# Mutating a nanobody against a DUF2325 domain

An arginine on the target's last helix sits among hydrophobic and aromatic side chains of the starting nanobody, close to an exposed strand. The target is a DUF2325 domain-containing protein from a Polyangiaceae bacterium. All structures and outcomes here are computed, and none has been checked by experiment.

Target: MSKIVQRNNGSFLEAGMRIAVIGGHDRSEVALGAVARESGHELEFHPGHVGGRGANEIRRIVARADLVVVVTDVNSHGAVNVARGEARKHHHRVVYTKRFGTHQLERLLMAG

Starting nanobody: QVQLVESGGGVVQPGRSLRLSCAASGSTSSINVMGWYRQAPGKQRELVASINSDGSRTNYADSVKGRFTISRDNSKNTMYLQMNSLKPEDTAVYYCYAFILYPPTGYIFDADDYWGQGTQVTVSS

The two are predicted to dock like this:
């Protein structure tokens, strides 16, 4: 099914988005994924560890995303920089937020 | 930069109605979503209803659908919750919240949320 993509007029309204969440607590991944799927989206989570393969994992997740969320309260400076750099390369929208649980995801998707 | 003040709570009998108000002040033109949460003693705070900036999209908890109506009057920077057919299980502190997605710099957005201090609603014989 083709995505309906609306130009950003201050809105995030798109069908079938891939949402990347970089940072936050690992145990939020399952709940965030469920909320995204209920809203017709897909979500990929990375806890923000850049050691080992972490930086390249972040780059791959961000590269295939339509929207990138960077959680600043639980993250590393390196992960934030990698995510921002990769998103800029692809002209992806990036949302910075202190916390990102299911309530914030629901509100973000509703703001579009 | 946003302050939220709730009013309209009180004690009512089952089956009666109340209307809650939430007055927003500060950088209110940036508010994208407003809503109501409630918290009963010993329970987690739960979503009751939410509404986007122009009112075109609303969301309700299943337990309140058909009984509660959320609305907003942007000229007064005020959101309302009309609560009809109240039940004892609606007893809770009701909190106003606002979600703000600031205007972007390029492709970069900042988001914040704000909470009011709450207003008590008690439904009891």
């Amino acid at each position: 099914m083709s995505k309906i993509v609306q130009r950003n007029n201050g809105s995030f309204l798109e069908a079938g988005m891939r949402i990347a969440v970089i940072g936050g607590h690992d145990r939020s991944e399952v709940a965030l994924g469920a909320v995204a799927r209920e809203s017709g989206h897909e979500l990929e989570f990375h806890p923000g560890h850049v050691g080992g393969r972490g930086a390249n994992e972040i780059r791959r997740i961000v590269a295939r995303a339509d929207l990138v969320v960077v959680v600043t309260d639980v993250n590393s400076h390196g992960a934030v920089n990698v995510a921002r750099g990769e998103a800029r390369k692809h002209h992806h929208r990036v949302v910075y937020t202190k916390r990102f649980g299911t309530h914030q995801l629901e509100r973000l998707l509703m703001a579009g | 930069q946003v302050q939220l003040v709730e009013s309209g709570g009180g004690v009512v009998q089952p089956g009666r109605s109340l209307r809650l108000s939430c007055a927003a002040s500060g950088s209110t033109s940036s508010i994208n979503v407003m809503g109501w949460y409630r918290q009963a003693p010993g329970k987690q705070r739960e979503l009751v209803a939410s509404i986007n900036s122009d009112g075109s999209r609303t969301n309700y908890a299943d337990s309140v659908k058909g009984r509660f109506t959320i609305s907003r009057d942007n000229s007064k920077n005020t959101m309302y919750l009309q609560m009809n057919s109240l039940k004892p299980e609606d007893t809770a502190v009701y909190y106003c919240y606002a979600f703000i997605l600031y205007p972007p710099t390029g492709y970069i957005f900042d988001a914040d949320d704000y909470w009011g201090q709450g207003t008590q609603v008690t439904v009891s014989s």

Numbering is sequential along each chain, without an antibody scheme. The arginine is target Arg107, surrounded by binder Val33, Tyr37, Leu47, Tyr97 and Phe99. The binder's CDR3 loop also pairs through its backbone with target Val94 and Tyr96. Each trial mutates the parent, the best binder so far.

## Trial 1: Ser50His and Phe99Asn

Binder Ser50, in CDR2, touches target Met110, while Phe99, in CDR3, rests against target Arg107, Leu108 and Ala111. The pair is predicted to be highly damaging. No reliable bound arrangement emerges. Asparagine probably cannot replace a ring's nonpolar cover over the helix, though the histidine may share the blame.

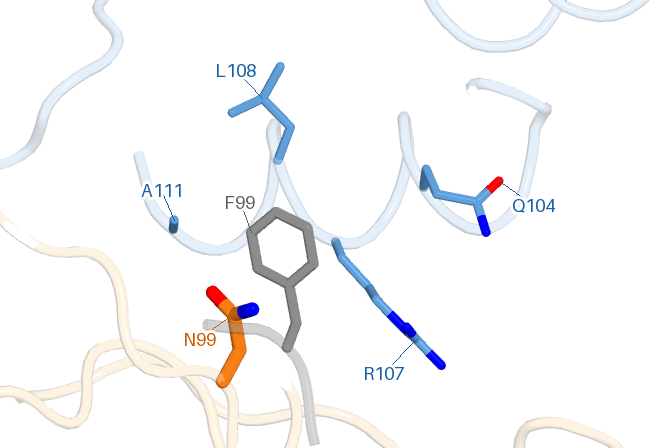
Phe99Asn near target Arg107, Leu108 and Ala111, with the old side chain gray, the new one orange and the target blue. The close-ups each come from a single predicted structure, whose polar contacts are dashed; only those that persist from model to model count as bonds in the text.

## Trial 2: Arg57Val and Phe109Ile

In CDR2, Arg57 lies against target Met110 and hydrogen-bonds to its backbone. In CDR3, Phe109 contacts target Phe12, Arg93 and Val95. The changes are predicted to be neutral, and the parent stays. Valine loses the hydrogen bond and isoleucine loses Phe12, but the remaining packing and strand pairing apparently suffice.

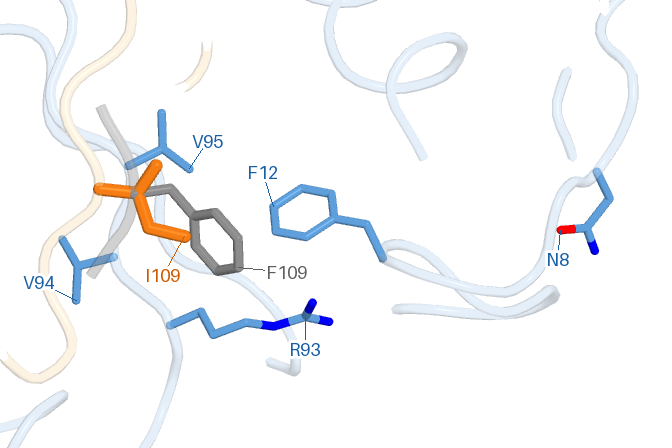
Phe109Ile beside target Phe12, Arg93 and Val95.

## Trial 3: Ile108Val and Asp110Asn

Both CDR3 residues face target Tyr96, Ile108 closely and Asp110 only marginally. This variant ranks better and becomes the parent. Valine and asparagine make much the same contacts, so these do not explain the gain. Trimming a methyl group or removing a charge might suit the paired strand.

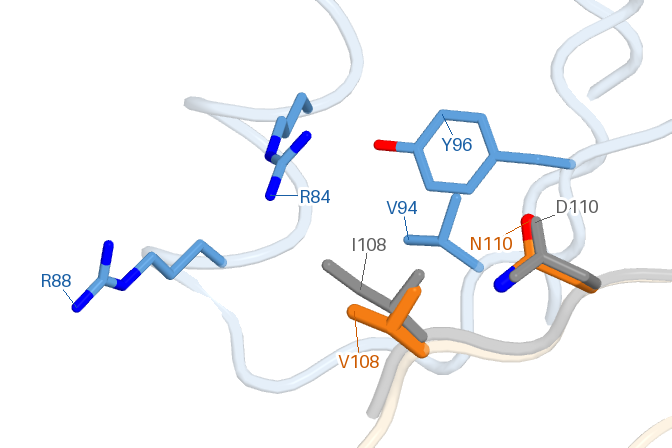
Ile108Val and Asp110Asn near target Val94 and Tyr96.

## Trial 4: Asn52Thr and Asn59Arg

Binder Asn52 and Asn59, both in CDR2, graze target Met110, and Asn59 also brushes target Arg107. The mutations are predicted to be tolerated, without displacing the parent. Threonine settles against Met110, while the new arginine brings positive charge near Arg107. Better packing and repulsion may cancel.

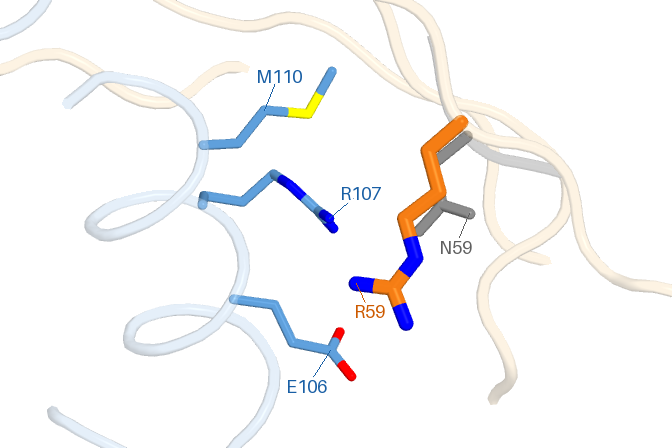
Asn59Arg near target Glu106, Arg107 and Met110.

## Trial 5: Asn32Ala and Tyr107Thr

Asn32, in CDR1, touches target Ala111. Binder Tyr107, in CDR3, leans on target His91 and Arg93 and pairs with the Val94 backbone. The combination is predicted to be advantageous and is carried forward.

Alanine hardly reaches Ala111, and threonine gives up His91 while keeping the other contacts. Binder Tyr37 gains a hydrogen bond to target His103. Threonine's branched side chain favors extended backbones and may steady the pairing, although neither mutation is tested alone.

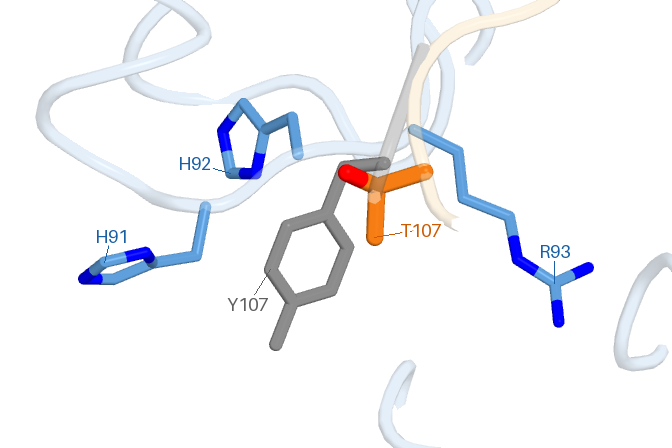
Tyr107Thr beside target His91, His92 and Arg93.

## Trial 6: Ala32Phe and Asp113Leu

Binder Ala32 sits at the fringe of target Ala111, and Asp113, in CDR3, now forms a salt bridge with target Arg107. The variant ranks far worse, with no dependable complex modelled. Leucine cannot pair with a positive charge, and phenylalanine may be too bulky for its position.

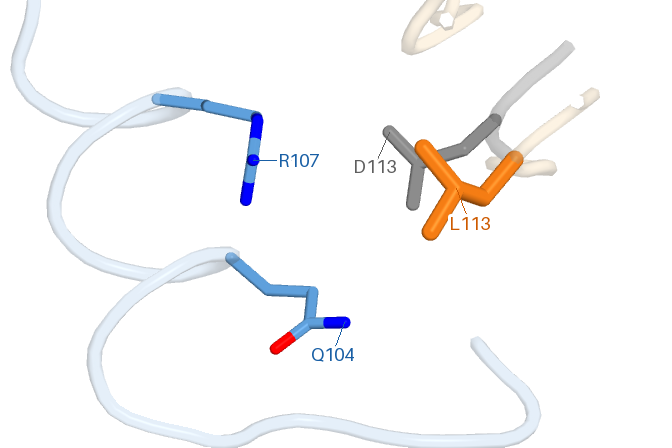
Asp113Leu near target Gln104 and Arg107.

## Trial 7: Leu101Tyr and Thr107Val

Leu101, in CDR3, nestles among target Phe12, Val95 and Leu108, while binder Thr107 touches target Arg93. Together the mutations are predicted to be strongly deleterious. Tyrosine contacts target Leu108 and Ala111 but misses Phe12 and Val95, suggesting a poor fit in this hydrophobic patch. Valine keeps the backbone pairing but loses Arg93.

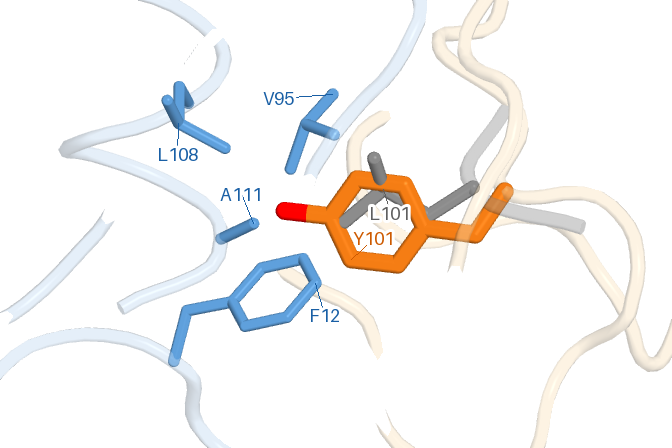
Leu101Tyr among target Phe12, Val95, Leu108 and Ala111.

## Trial 8: Ser50Leu and Phe99Tyr

Binder Ser50 now only skims target Met110, and Phe99 covers target Arg107 and Leu108. The ranking is about the same, so the parent is retained. Leucine packs against Met110, and tyrosine preserves the ring's contacts. Compared with trial 1, this suggests that an aromatic ring at position 99 is useful, with or without a hydroxyl.

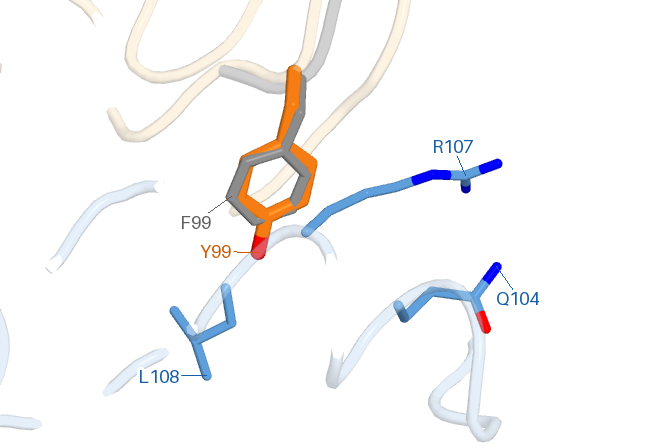
Phe99Tyr against target Gln104, Arg107 and Leu108.

## Trial 9: Ser50Gly and Arg57Leu

Binder Ser50 has little contact with the target, whereas Arg57 touches target Met110 and Gly112 and hydrogen-bonds to the Leu109 backbone. The predicted effect is neutral, and neither change is kept. The binder shifts, with leucine against target Leu13 and Met110 and glycine barely engaged. Nonpolar packing seems able to stand in for the arginine's contacts.

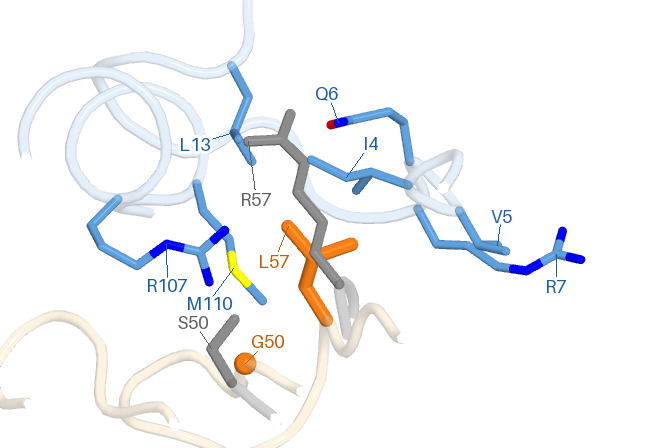
Arg57Leu and Ser50Gly near target Leu13, Arg107 and Met110.

## Trial 10: Asp54Ser and Phe109Tyr

Asp54, in CDR2, has no lasting target contact. Binder Phe109 rests on target Phe12 and Val95 while pairing with the strand. These mutations are predicted to be beneficial, giving a new parent.

The binder repositions. Tyrosine keeps the old contacts and adds packing with target Gly10, Arg93 and Val94. Ser54 hydrogen-bonds to the backbone of target Gly112, and binder Asn52 to that of Met110. Since Gly112 ends the modelled chain, removing aspartate may relieve repulsion from the terminal carboxylate. Either mutation, or both, could supply the gain.

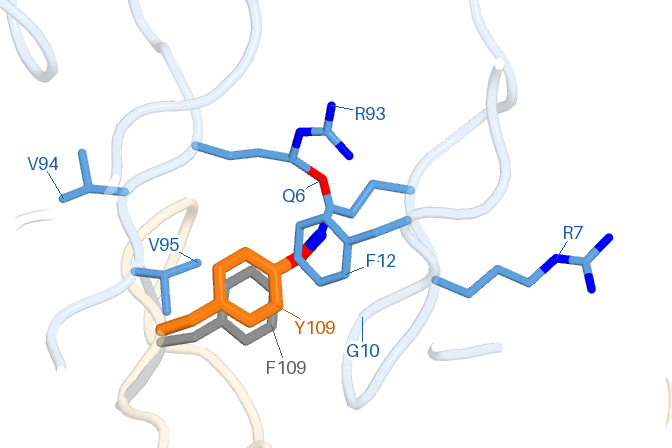
Phe109Tyr among target Gly10, Phe12, Arg93, Val94 and Val95.

## Trial 11: Val33Trp and Tyr109Asn

Val33, in CDR1, contacts target Arg107, Met110 and Ala111, while binder Tyr109 spans the strand and neighboring loop. The prediction is severely damaging. Tryptophan keeps valine's partners and adds a hydrogen bond to the Met110 backbone, but binder Tyr37 loses its bond to Arg107. Asparagine retains strand pairing yet packs only on target Phe12. Lost nonpolar surface is a likely cause, perhaps compounded by tryptophan's bulk.

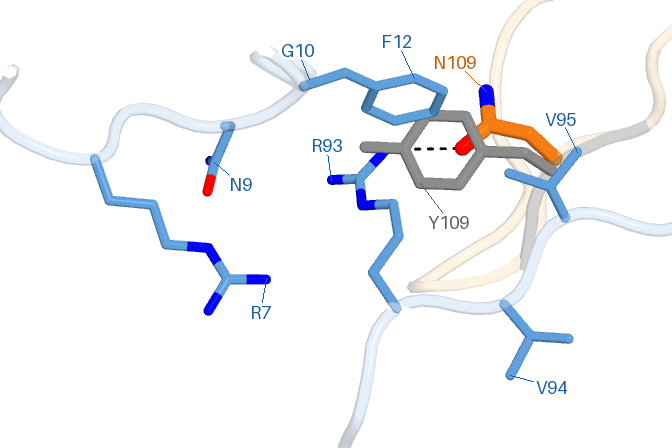
Tyr109Asn near target Gly10, Phe12, Arg93 and Val95.

## Trial 12: Asn59Lys and Leu101Ser

Binder Asn59 grazes target Arg107, and Leu101 lies against target Phe12 and Leu108. The resulting design ranks much worse. The binder moves, lysine only brushes target Glu106 and Met110, and serine makes no sustained contact. Because arginine was tolerated at position 59, the vacated hydrophobic patch is the likelier problem.

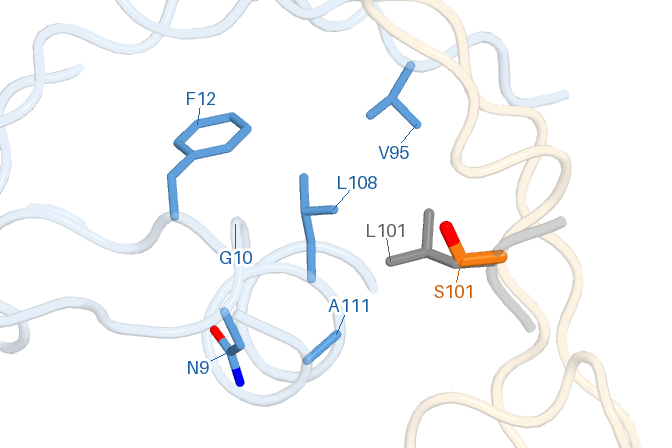
Leu101Ser near target Phe12, Val95 and Leu108.

## Trial 13: Ser29Arg and Leu101Phe

Ser29, in CDR1, has no steady partner, and binder Leu101 contacts target Phe12 and Leu108. This pair is predicted to be deleterious. Arginine stays unengaged, while phenylalanine adds contacts with target Val95 and Ala111. However, binder Val33 leaves target Arg107, and binder Ser50 and Asn52 lose interactions with target Met110. The larger ring may disturb the fit along the helix.

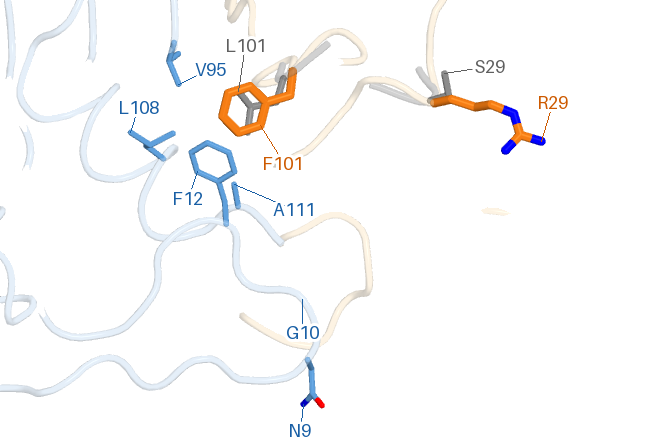
Leu101Phe and Ser29Arg, with target Phe12, Val95, Leu108 and Ala111.

## Trial 14: Ser53Thr and Leu101Thr

Ser53, in CDR2, hydrogen-bonds to the target Gly112 backbone, and binder Leu101 occupies the patch at target Phe12 and Leu108. The variant falls far below the parent in rank. Neither threonine holds a contact, and binder Ser54 loses its backbone bond to Gly112. Threonine is probably too short and polar at position 101, but the CDR2 losses may also count.

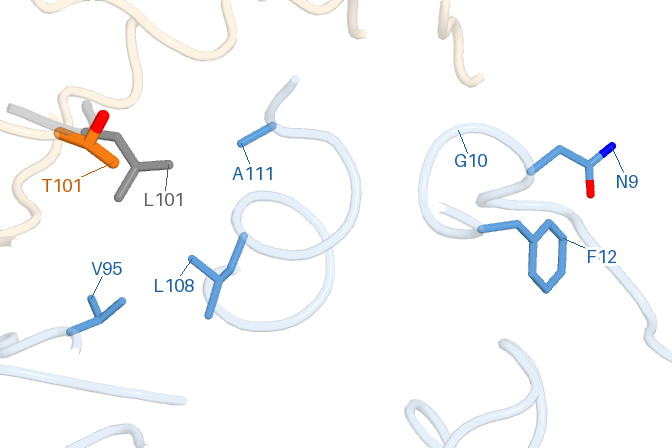
Leu101Thr near target Phe12, Val95 and Leu108.

## Trial 15: Arg57Lys and Asn110His

Binder Arg57 leans on target Met110, and binder Asn110 scarcely meets target Tyr96. Both changes together are predicted to be tolerated, and the parent stands. Lysine keeps Met110 and hydrogen-bonds to target Ser11 and the Leu109 backbone, while histidine packs on Tyr96. These additions may be offset elsewhere, as binder Tyr109 loses its packing on target Val94.

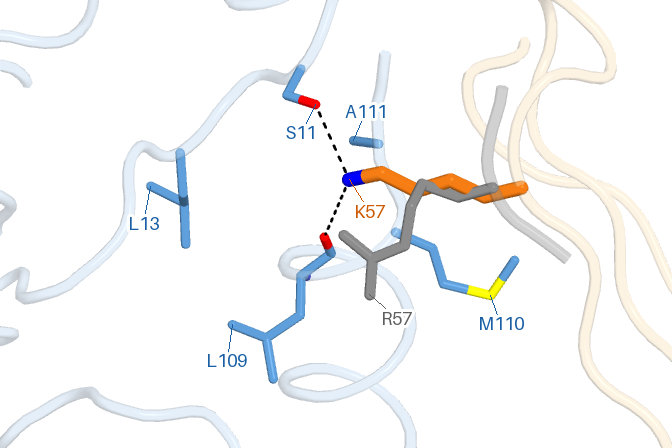
Arg57Lys near target Ser11, Leu109 and Met110.

## Trial 16: Thr107Asp and Tyr109Leu

Binder Thr107 touches target Arg93 and hydrogen-bonds to the His92 backbone, while Tyr109 reaches across to target Gly10 and Phe12. A large deleterious effect is predicted. The binder shifts, aspartate keeps only its backbone pairing, and leucine's packing shrinks to target Arg93 and Val95. Isoleucine was tolerated at position 109 in an earlier parent, so the loss may reflect tyrosine's wider reach, aspartate's poor suitability for strands, or both.

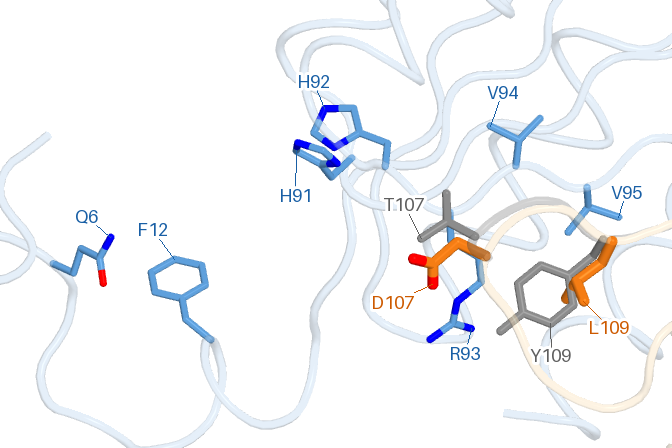
Tyr109Leu and Thr107Asp along target His92, Arg93, Val94 and Val95, with Phe12 nearby.

## Trial 17: Ser53Phe and Ser54Gln

Both binder serines hydrogen-bond to the backbone of target Gly112. Replacing them ranks worse. Phenylalanine finds no stable partner, glutamine only grazes Gly112, and binder Asn52 lets go of target Met110. Small hydroxyl side chains appear better able to approach the chain's end.

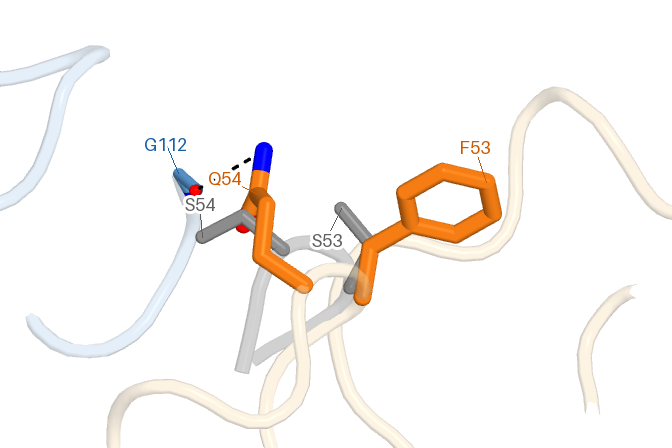
Ser54Gln and Ser53Phe near target Gly112.

## Trial 18: Arg57Ser and Asp113Ala

Binder Arg57 contacts target Met110, while Asp113 forms a salt bridge with target Arg99 and a hydrogen bond with Gln104. The mutations are predicted to be very damaging. Serine barely reaches Met110, alanine loses both polar interactions, and binder Asn52 and Ser53 lose their hydrogen bonds. Position 57 has accepted several other residues, which points toward the missing aspartate, although serine's small size could contribute.

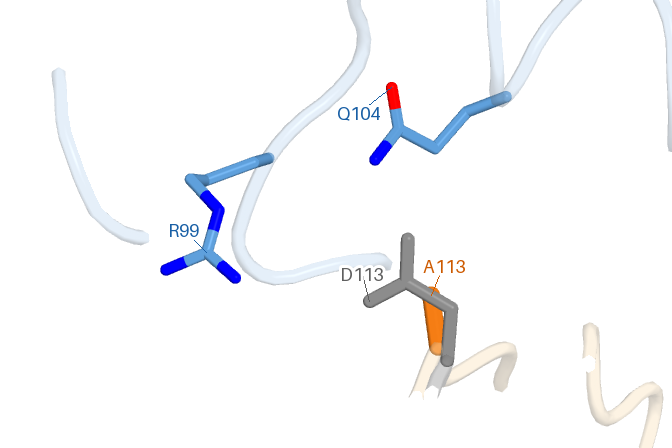
Asp113Ala near target Arg99 and Gln104.

## The final design

The best design is the one from trial 10, carrying Asn32Ala, Asp54Ser, Tyr107Thr, Ile108Val, Phe109Tyr and Asp110Asn. It ranks far better than the start, and its interface is predicted with confidence.

Final nanobody: QVQLVESGGGVVQPGRSLRLSCAASGSTSSIAVMGWYRQAPGKQRELVASINSSGSRTNYADSVKGRFTISRDNSKNTMYLQMNSLKPEDTAVYYCYAFILYPPTGTVYNADDYWGQGTQVTVSS

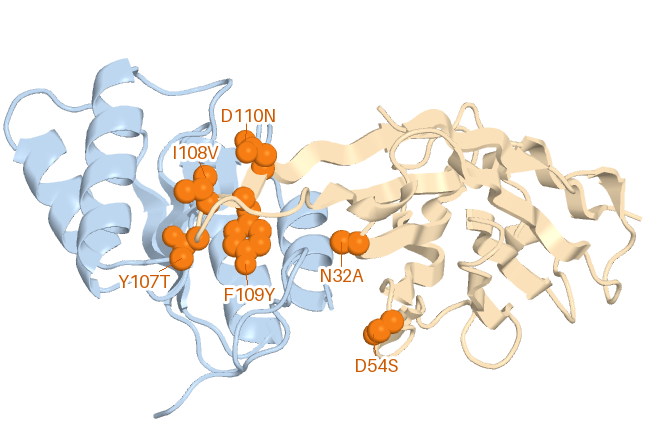
The final complex, with the target pale blue, the binder pale orange and the mutated side chains as orange spheres.

## What this target wants from a binder

Because the mutations came in pairs, preferences at single positions are inferences. The predictions favor a CDR3 that pairs with target Val94 and Tyr96, with threonine at binder position 107, valine at 108 and tyrosine at 109 spreading toward target Phe12.

Along the helix, they favor binder Val33, Tyr37 and an aromatic residue at 99 around target Arg107, with Leu101 against target Phe12 and Leu108. Binder Asp113 supplies a negative charge for target Arg99 or Arg107. Serines at binder positions 53 and 54 suit target Gly112, though that contact could differ if the natural chain continues. Binder positions 50, 57 and 59 are more permissive.

The predictions argue against small polar residues at binder positions 99, 101 and 109, aromatic rings at 101, bulk at 32, 33, 53 or 54, and removal of the charge at 113. Extra contacts at one position are no guarantee of a better rank when the rest of the interface loosens.